# A minibinder against a Eubacteriales DUF4397 domain

The target was a DUF4397 domain-containing protein from Eubacteriales, possibly a single domain of the full protein. Its site combined exposed strand edges near the N-terminus, the loop between them and a few outlying residues.

Target sequence: MSPSRKNNIVSPTTYFVDHTTMALGNMVTGFYDGNVPVPLIYPPQYNAIVMAEDMPYENVKVDYFDNQLVSSDNTLKLNIAPSTEIILENDQTFTQNPSNRYLIVIYGPTTRSIPAQTVPYKIIVMC

Starting binder, 71 residues: PNDDFEVVIPMDDAEEVSRSSSGGRGIVAFRFPLTFVKVRRRVPDEEEEVSAEEALLYLQLLMRMRQRRQQ

Structure prediction before any mutation:
């Protein structure tokens, strides 16, 4: 009995976080839109919107960030700095305010507060 | 010339690492080892039987299709 089987589906629309090599044996994280119904086939197919590989000194968060740049699960707050790269998924520079959006956030050190605060390395604006 | 395919990665050992919501819906994340890769064409109900090495080349092709500034 294998009730927990799932498939991660990578397609041409899947966004790959930088430095992802996807070598066999590495740990990876897939991110999925929880609003999309899983198709009625077995095993369940999850369409990855973002893929990331575990990397030292780097964390990836994909979530909605509110008007104060706090993630919807209240775990991360973003402090934007001039060093922060802000782009669209097609690598074009994003010059508007990144708040109130779904974001892919690449970051390193955080404070120990709740939410943890970080100056992210990079923000990719989804949609 | 391989533009209408998907790569399937079984998540047999997946761990749900986050689930968030905004407006009642959100992002789900699973962490899993990359242990096996298959290729699937747009044609419904057909998976291609390719070697593991070939399937990894398809995965790398998808990754390169998303890259814009990498050398």
């Amino acid at each position: 009995m294998s009730p927990s089987r799932k498939n991660n589906i990578v397609s041409p629309t899947t966004y790959f976080v930088d430095h992802t090599t996807m070598a066999l044996g590495n740990m990876v994280t897939g991110f999925y839109d929880g609003n999309v119904p899983v198709p009625l086939i077995y095993p369940p197919q999850y369409n990855a919107i973002v893929m990331a590989e575990d990397m030292p000194y780097e964390n990836v968060k994909v979530d909605y960030f509110d008007n104060q740049l706090v993630s919807s699960d209240n775990t991360l707050k973003l402090n934007i700095a001039p060093s922060t790269e802000i782009i669209l998924e097609n690598d074009q520079t994003f010059t508007q305010n990144p708040s109130n959006r779904y974001l892919i956030v690449i970051y390193g050190p955080t404070t120990r507060s709740i939410p943890a605060q970080t100056v992210p390395y990079k923000i990719i604006v989804m949609c | 010339p391989n533009d209408d395919f998907e790569v399937v990665i079984p998540m047999d050992d997946a761990e749900e690492v986050s689930r968030s919501s905004s407006g009642g819906r959100g992002i789900v994340a699973f962490r899993f080892p990359l242990t096996f890769v298959k290729v699937r064409r747009r044609v419904p109900d057909e998976e291609e039987e390719v070697s593991a090495e070939e399937a990894l080349l398809y995965l790398q092709l998808l990754m390169r299709m998303r890259q814009r500034r990498q050398q």

The binder's first strand paired with target Lys6 to Val10, and its third with target Gly25 to Tyr32, while its helix lay along the intervening loop. All structures and binding outcomes here were predicted, and none was measured. Each candidate was compared with the parent, the best design up to that point.

## The third strand and its neighbours

Changing binder Pro33 to Arg left predicted binding essentially unchanged. The proline had rested against target Met27. Arginine kept that contact and hydrogen-bonded to the backbone of target Gly25, with no net benefit.

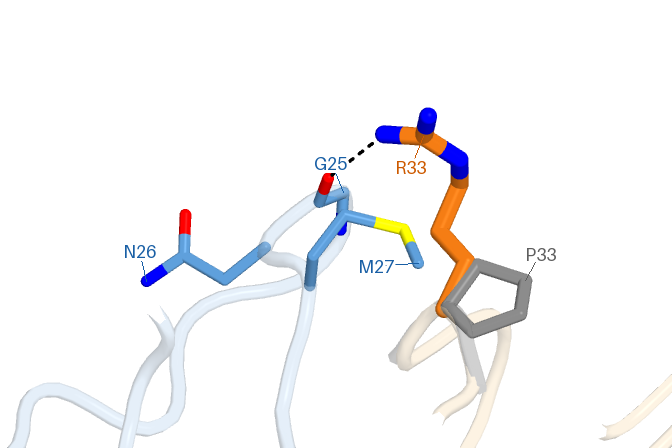
Pro33 to Arg beside target Gly25 and Met27, with the old side chain gray, the new one orange and target residues blue. Throughout, dashed lines are the polar contacts of just the one model drawn; the text follows the consensus of the predictions, so the two can differ.

Leu34 to Ile also ranked level with the parent. Both side chains touched target Met22, Ala23 and Leu24, with the main chain bonded to target Gly25 and Asn26. The branched isoleucine additionally reached target Val28, but the swap was not kept.

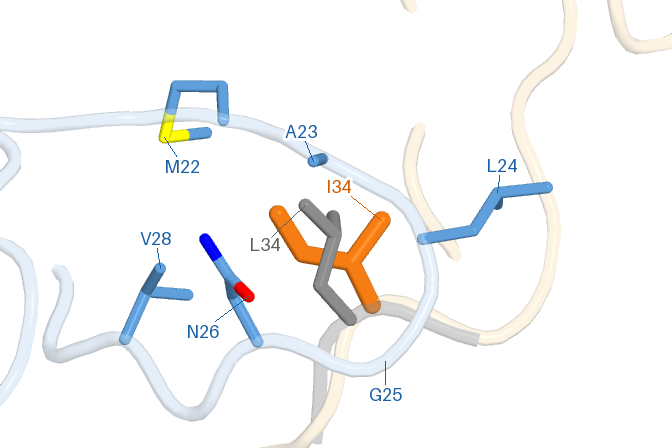
Leu34 to Ile among target Met22 to Asn26 and Val28.

Together, Val28 to Pro, Leu34 to Ile and Gln67 to Glu were predicted to be harmless. Binder Pro28 retained a backbone bond to target Tyr32 and touched target Gly34, although binder Gly26 lost its bond to that glycine. Ile34 sat as before, and Glu67 gave up only a marginal contact with target Asp91.

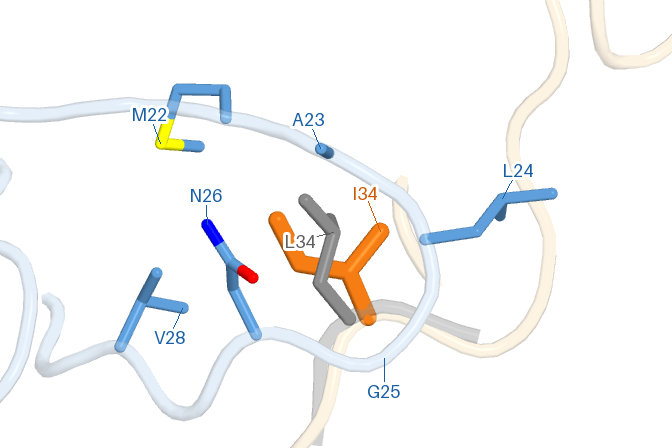
Leu34 to Ile with target Met22, Ala23, Leu24 and Val28.

## The helix and the flanking strands

Predicted binding was weaker with Met11 to Lys, Leu62 to Phe and Arg66 to Ala. The binder's Lys11 and Phe62 kept their predecessors' partners, but Ala66 lost the arginine's hold on target Thr13 to Phe16. That loss was a plausible cause, as was placing a charge near target Lys6, Tyr32 and Tyr46; this candidate could not separate them.

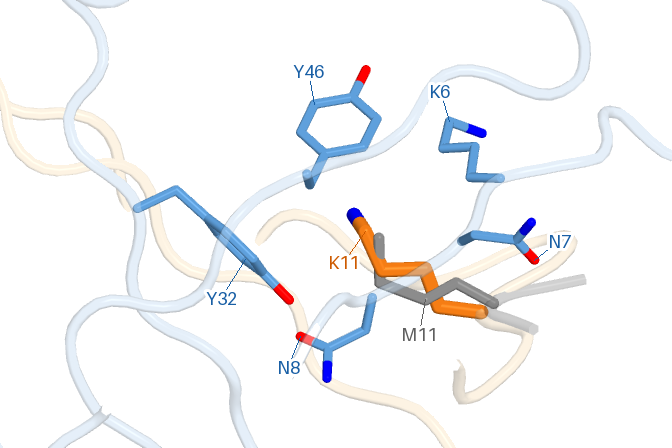
Met11 to Lys near target Lys6, Asn8, Tyr32 and Tyr46.

A candidate carrying Phe36 to Asn, Arg40 to Gln and Met63 to Arg ranked about the same as the parent. The binder lost a glancing contact from position 36 to target Leu24 and a hydrogen bond from position 40 to target Gln45. Arg63 stayed against target Phe16 and traded the methionine's contacts with target Thr21 and Met22 for hydrogen bonds to Thr20. Gains and losses may have cancelled.

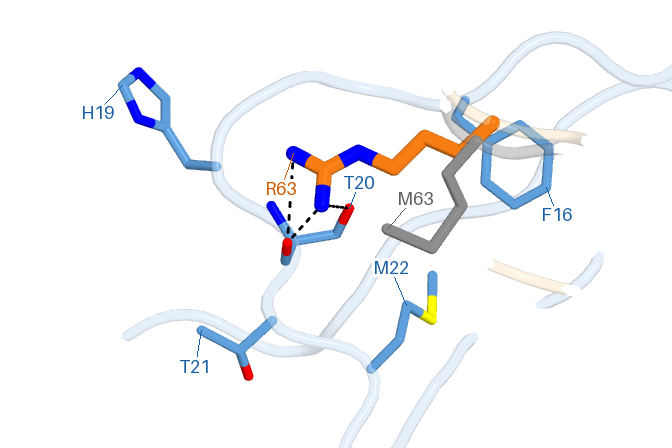
Met63 to Arg beside target Phe16 and Thr20 to Met22.

With Leu34 to Val, Thr35 to Val and Met63 to Arg, predicted binding improved, and this candidate became the parent. Binder Val34 kept the strand pairing, exchanging contact with target Met22 for target Val28, while position 35 still only grazed target Leu24. Arg63 lay against target Phe16 and bonded to the Thr20 backbone. Arginine offers both an aliphatic stem and a hydrogen-bonding tip, which may suit this loop, but no single edit could be credited.

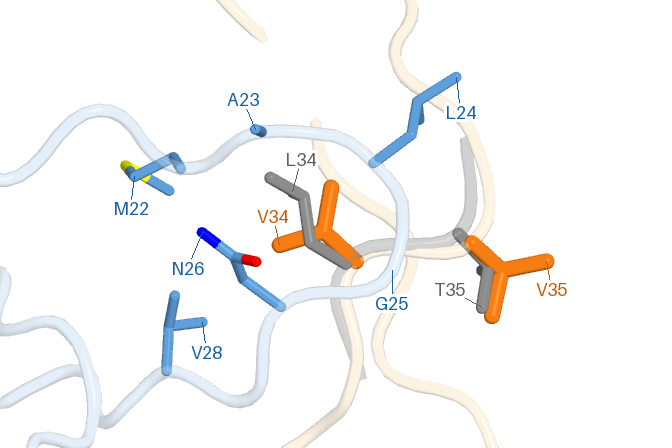
Leu34 to Val and Thr35 to Val near target Met22 to Asn26 and Val28.

## The periphery and the paired strands

Ser21 to Ala, Arg25 to Ser and Phe32 to Val together ranked far worse. Binder position 21 had no persistent partner either way, and Ser25 found new hydrogen bonds, including to target Asp63 and Ser72. Val32 kept its backbone pairing but lost the phenylalanine's side-chain contacts with target Asn8 and Val28. Binder Met11 and Phe30 also lost contacts, suggesting that removing the ring had loosened a shared hydrophobic cluster.

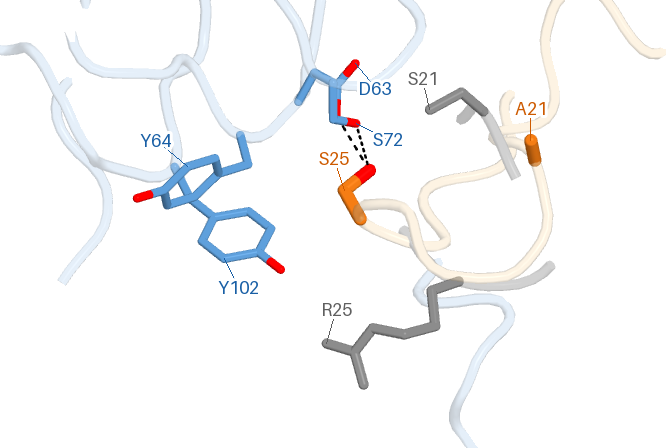
Arg25 to Ser and Ser21 to Ala near target Asp63, Ser72 and Tyr102, with the old binder laid onto the new pose.

Gln70 to Leu scored below the parent. The glutamine had touched target Asn90; leucine also reached target Glu89 and made a main-chain bond to Asn90. A greasy side chain may have suited these polar neighbours poorly, but the added contacts did not themselves explain the drop.

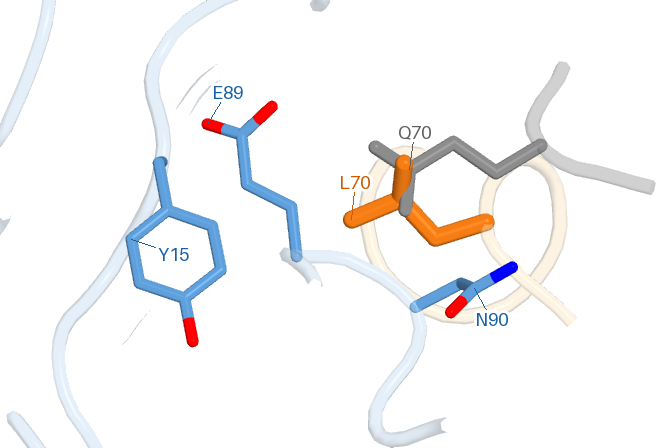
Gln70 to Leu beside target Tyr15, Glu89 and Asn90.

Predicted binding was much weaker after Val8 to Ser, Ala29 to Ile and Arg31 to His. Binder Ser8 largely gave up the valine's packing against target Asn7 and Ile9, while Ile29 still met target Phe31. His31 replaced a salt bridge to target Asp54 with a hydrogen bond. Lost hydrophobic cover or lost charge pairing could each have mattered.

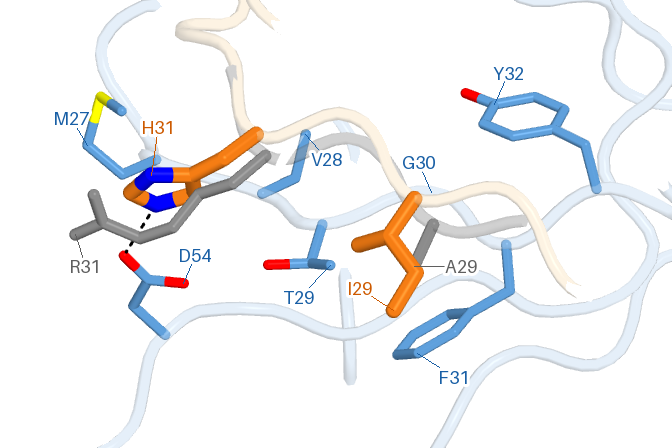
Arg31 to His and Ala29 to Ile facing target Met27 to Tyr32 and Asp54.

## The helix tip and the third strand

Arg66 to His ranked better and was carried forward into the parent. The arginine had bonded to the backbone of target Thr13 and Thr14 and formed a salt bridge with target Glu89. Histidine lay against the whole stretch from target Pro12 to Tyr15 and hydrogen-bonded to Glu89. A compact ring probably fitted this niche better than a long, flexible chain, while still serving the carboxylate.

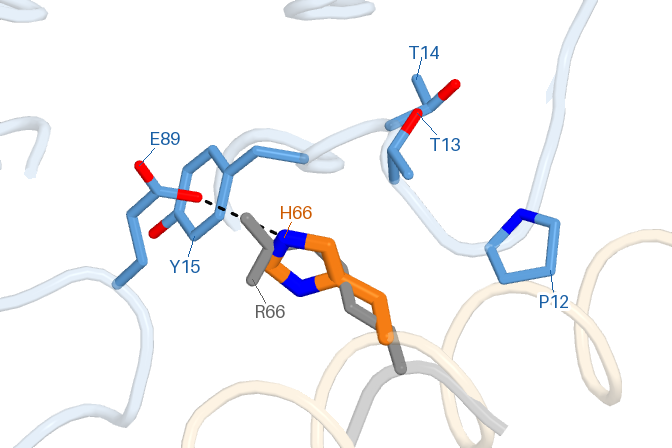
Arg66 to His among target Pro12 to Tyr15 and Glu89.

On its own, Val28 to Pro sharply reduced predicted binding. The binder kept a backbone bond to target Tyr32 and gained contact with target Gly34, but its distant Arg63 and His66 lost their bonds to target Thr20 and Glu89. Proline lacks an amide hydrogen and can distort a strand, yet it had been tolerated in an earlier combination, so any such cost depended on context.

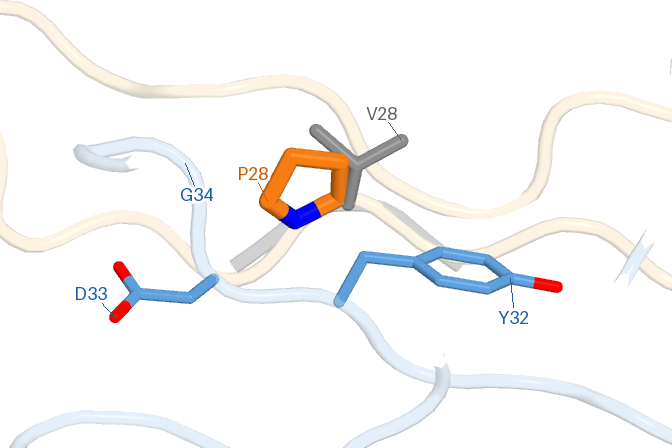
Val28 to Pro beside target Tyr32, Asp33 and Gly34.

Pro33 to Arg, made in this parent, was predicted to be harmful. Arginine again touched target Met27 and bonded to target Gly25, but binder His66 lost its bond to target Glu89. The local contacts did not explain why a once neutral edit now carried a cost.

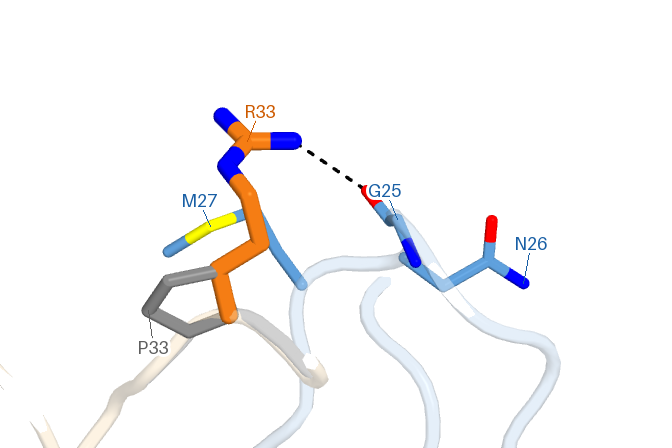
Pro33 to Arg with target Gly25, Asn26 and Met27.

Val34 to Ile ranked worse. Isoleucine preserved the strand pairing but lost the valine's contact with target Ala23, and binder Leu56 came away from target Thr21 and Ala23. The extra carbon may have nudged the helix in this parent, although both leucine and isoleucine had been accommodated in the starting design.

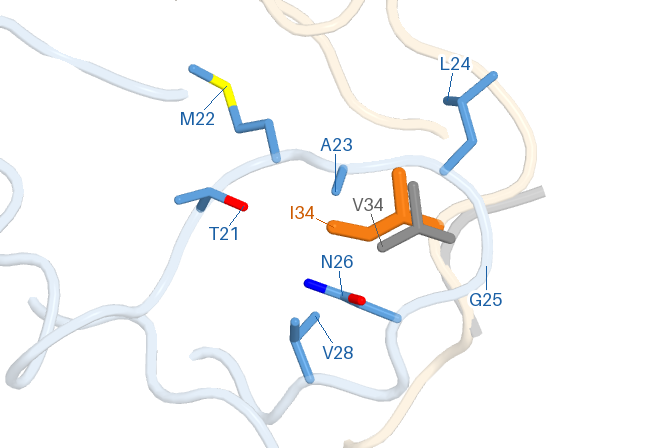
Val34 to Ile among target Thr21 to Asn26 and Val28.

## The helix face and the binder loop

Leu62 to His scored far below the parent. The leucine had covered target Val10, Ser11 and Pro12, whereas histidine reached only Pro12, and neighbouring binder Met65 lost that proline. A polar ring was probably a poor match for this largely nonpolar patch.

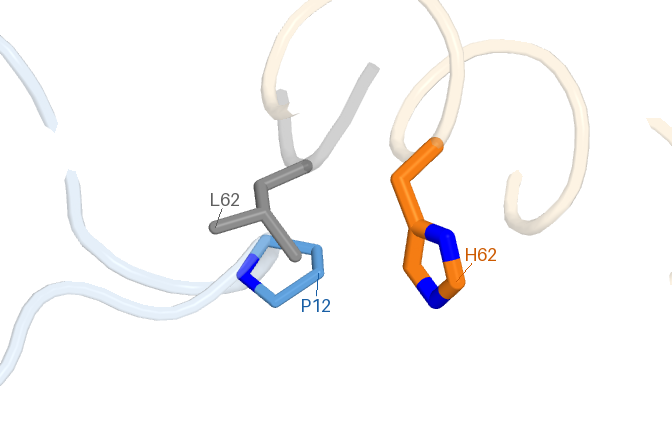
Leu62 to His beside target Pro12, with the old binder laid onto the new pose.

Combining Arg25 to Pro, Pro33 to Arg and Gln67 to Glu greatly weakened predicted binding. Binder Arg25 had formed a salt bridge with target Asp33 and a main-chain bond to target Tyr102; proline lost both and merely touched target Gly34 and Asn35. Arg33 made its usual contacts, and position 67 had no lasting ones. Since Arg33 was already unfavourable alone, the loss could not be assigned wholly to Pro25.

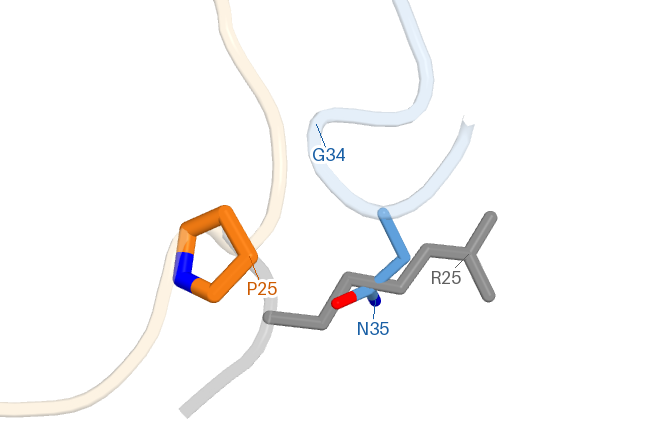
Arg25 to Pro near target Gly34 and Asn35, with the old binder laid onto the new pose.

Predicted binding was reduced by His66 to Trp. The indole touched the same target residues, Pro12 to Tyr15 and Glu89, but made no hydrogen bond to Glu89, and binder Gln70 lost its bond to target Asn90. The niche appeared to reward a well-placed polar group more than added bulk.

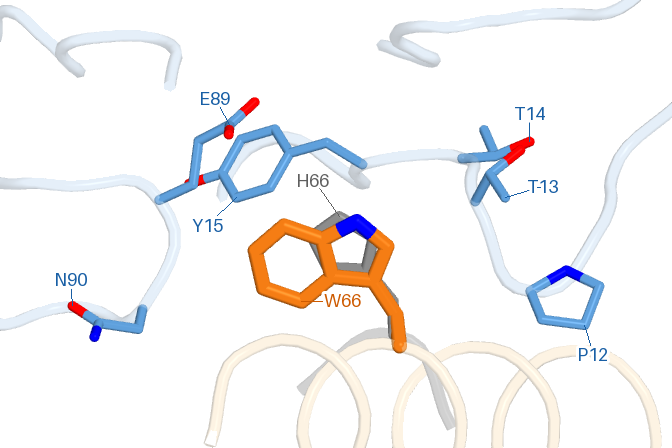
His66 to Trp among target Pro12 to Tyr15, Glu89 and Asn90.

Ser21 to Ile made no real difference to predicted binding. Neither side chain engaged the target consistently, so the added hydrophobic surface presumably went unused, and the parent stood.

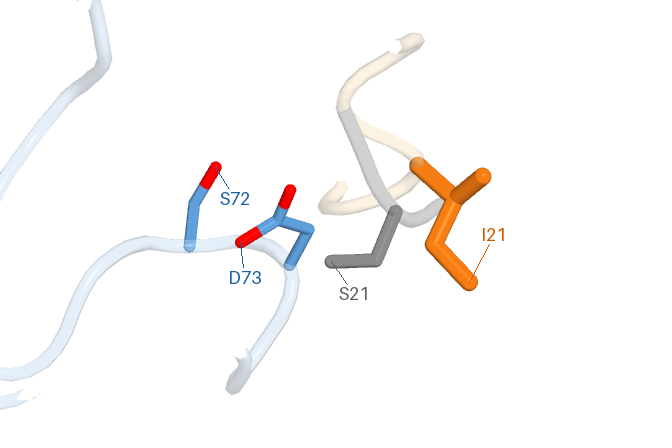
Ser21 to Ile near target Ser72 and Asp73.

## Along the third strand

Val28 to Pro, Val34 to Ile and Gln70 to Leu together ranked level with the parent. Binder Pro28 leaned on target Tyr32 and Gly34, Ile34 again missed target Ala23, and Leu70 kept the glutamine's contacts with target Glu89 and Asn90. Each edit had been unfavourable alone, and the contacts offered no reason why the combination escaped.

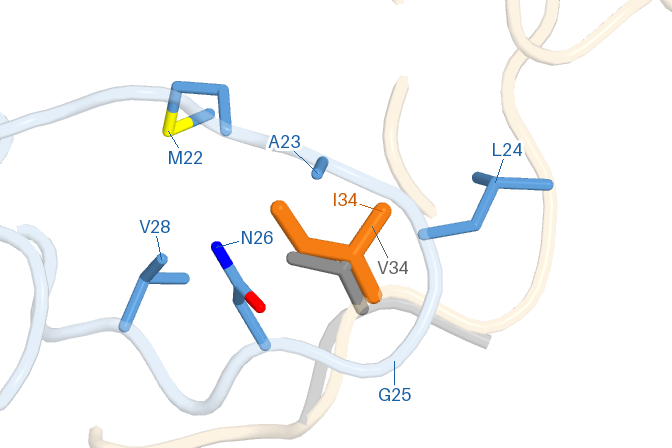
Val34 to Ile beside target Met22 to Asn26 and Val28.

Val28 to Pro, Pro33 to Arg and Val34 to Ile ranked far worse. All three binder positions kept their earlier partners, and Pro28 and Arg33 added some. Elsewhere, binder Ile9, Leu56 and Leu62 lost target Met22, Thr21 and Val10 respectively, suggesting that local gains had come at the expense of the wider fit.

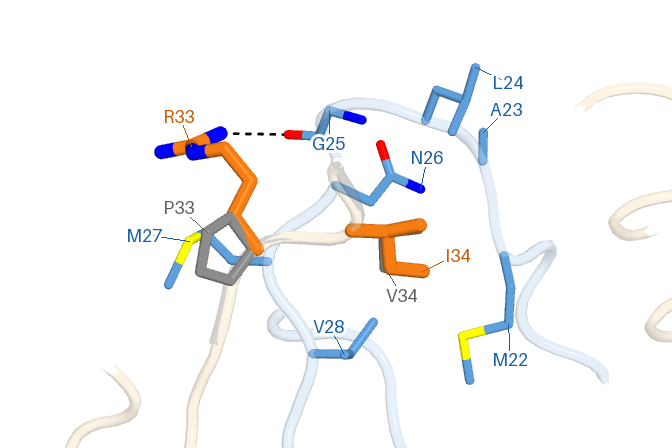
Val34 to Ile and Pro33 to Arg along target Met22 to Val28.

## What the target wants

The best design carried Leu34 to Val, Thr35 to Val, Met63 to Arg and Arg66 to His. Its predicted binding was much stronger than that of the starting binder, with a confidently modelled interface.

Final binder: PNDDFEVVIPMDDAEEVSRSSSGGRGIVAFRFPVVFVKVRRRVPDEEEEVSAEEALLYLQLLRRMHQRRQQ

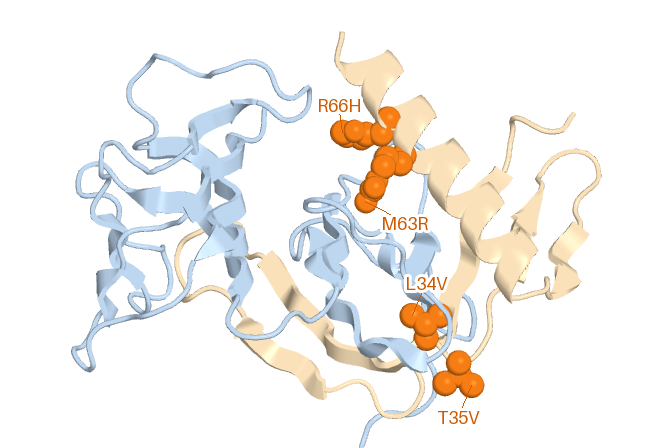
The final complex, with the target pale blue, the binder pale orange and side chains that differ from the start as orange spheres.

The predictions favoured backbone pairing with both target strand edges, backed by hydrophobic binder side chains: Val8, Met11, Phe30, Phe32 and a compact Val34. They also favoured keeping binder Arg25 and Arg31 opposite target Asp33 and Asp54, though the evidence for these and for most of the hydrophobic positions came from combined edits or contacts alone.

On the binder's helix, they favoured nonpolar Leu62 over target Val10 to Pro12, and His66, a small ring able to hydrogen-bond to target Glu89. Arg63 against target Phe16 and Thr20 belonged to an improved combination but was never isolated.

The predictions argued against histidine at binder position 62 and tryptophan at 66 and, depending on context, against Pro28, Arg33, Ile34 and Leu70. Extra contacts at an edited position were a poor guide, since they often came with losses elsewhere along the interface.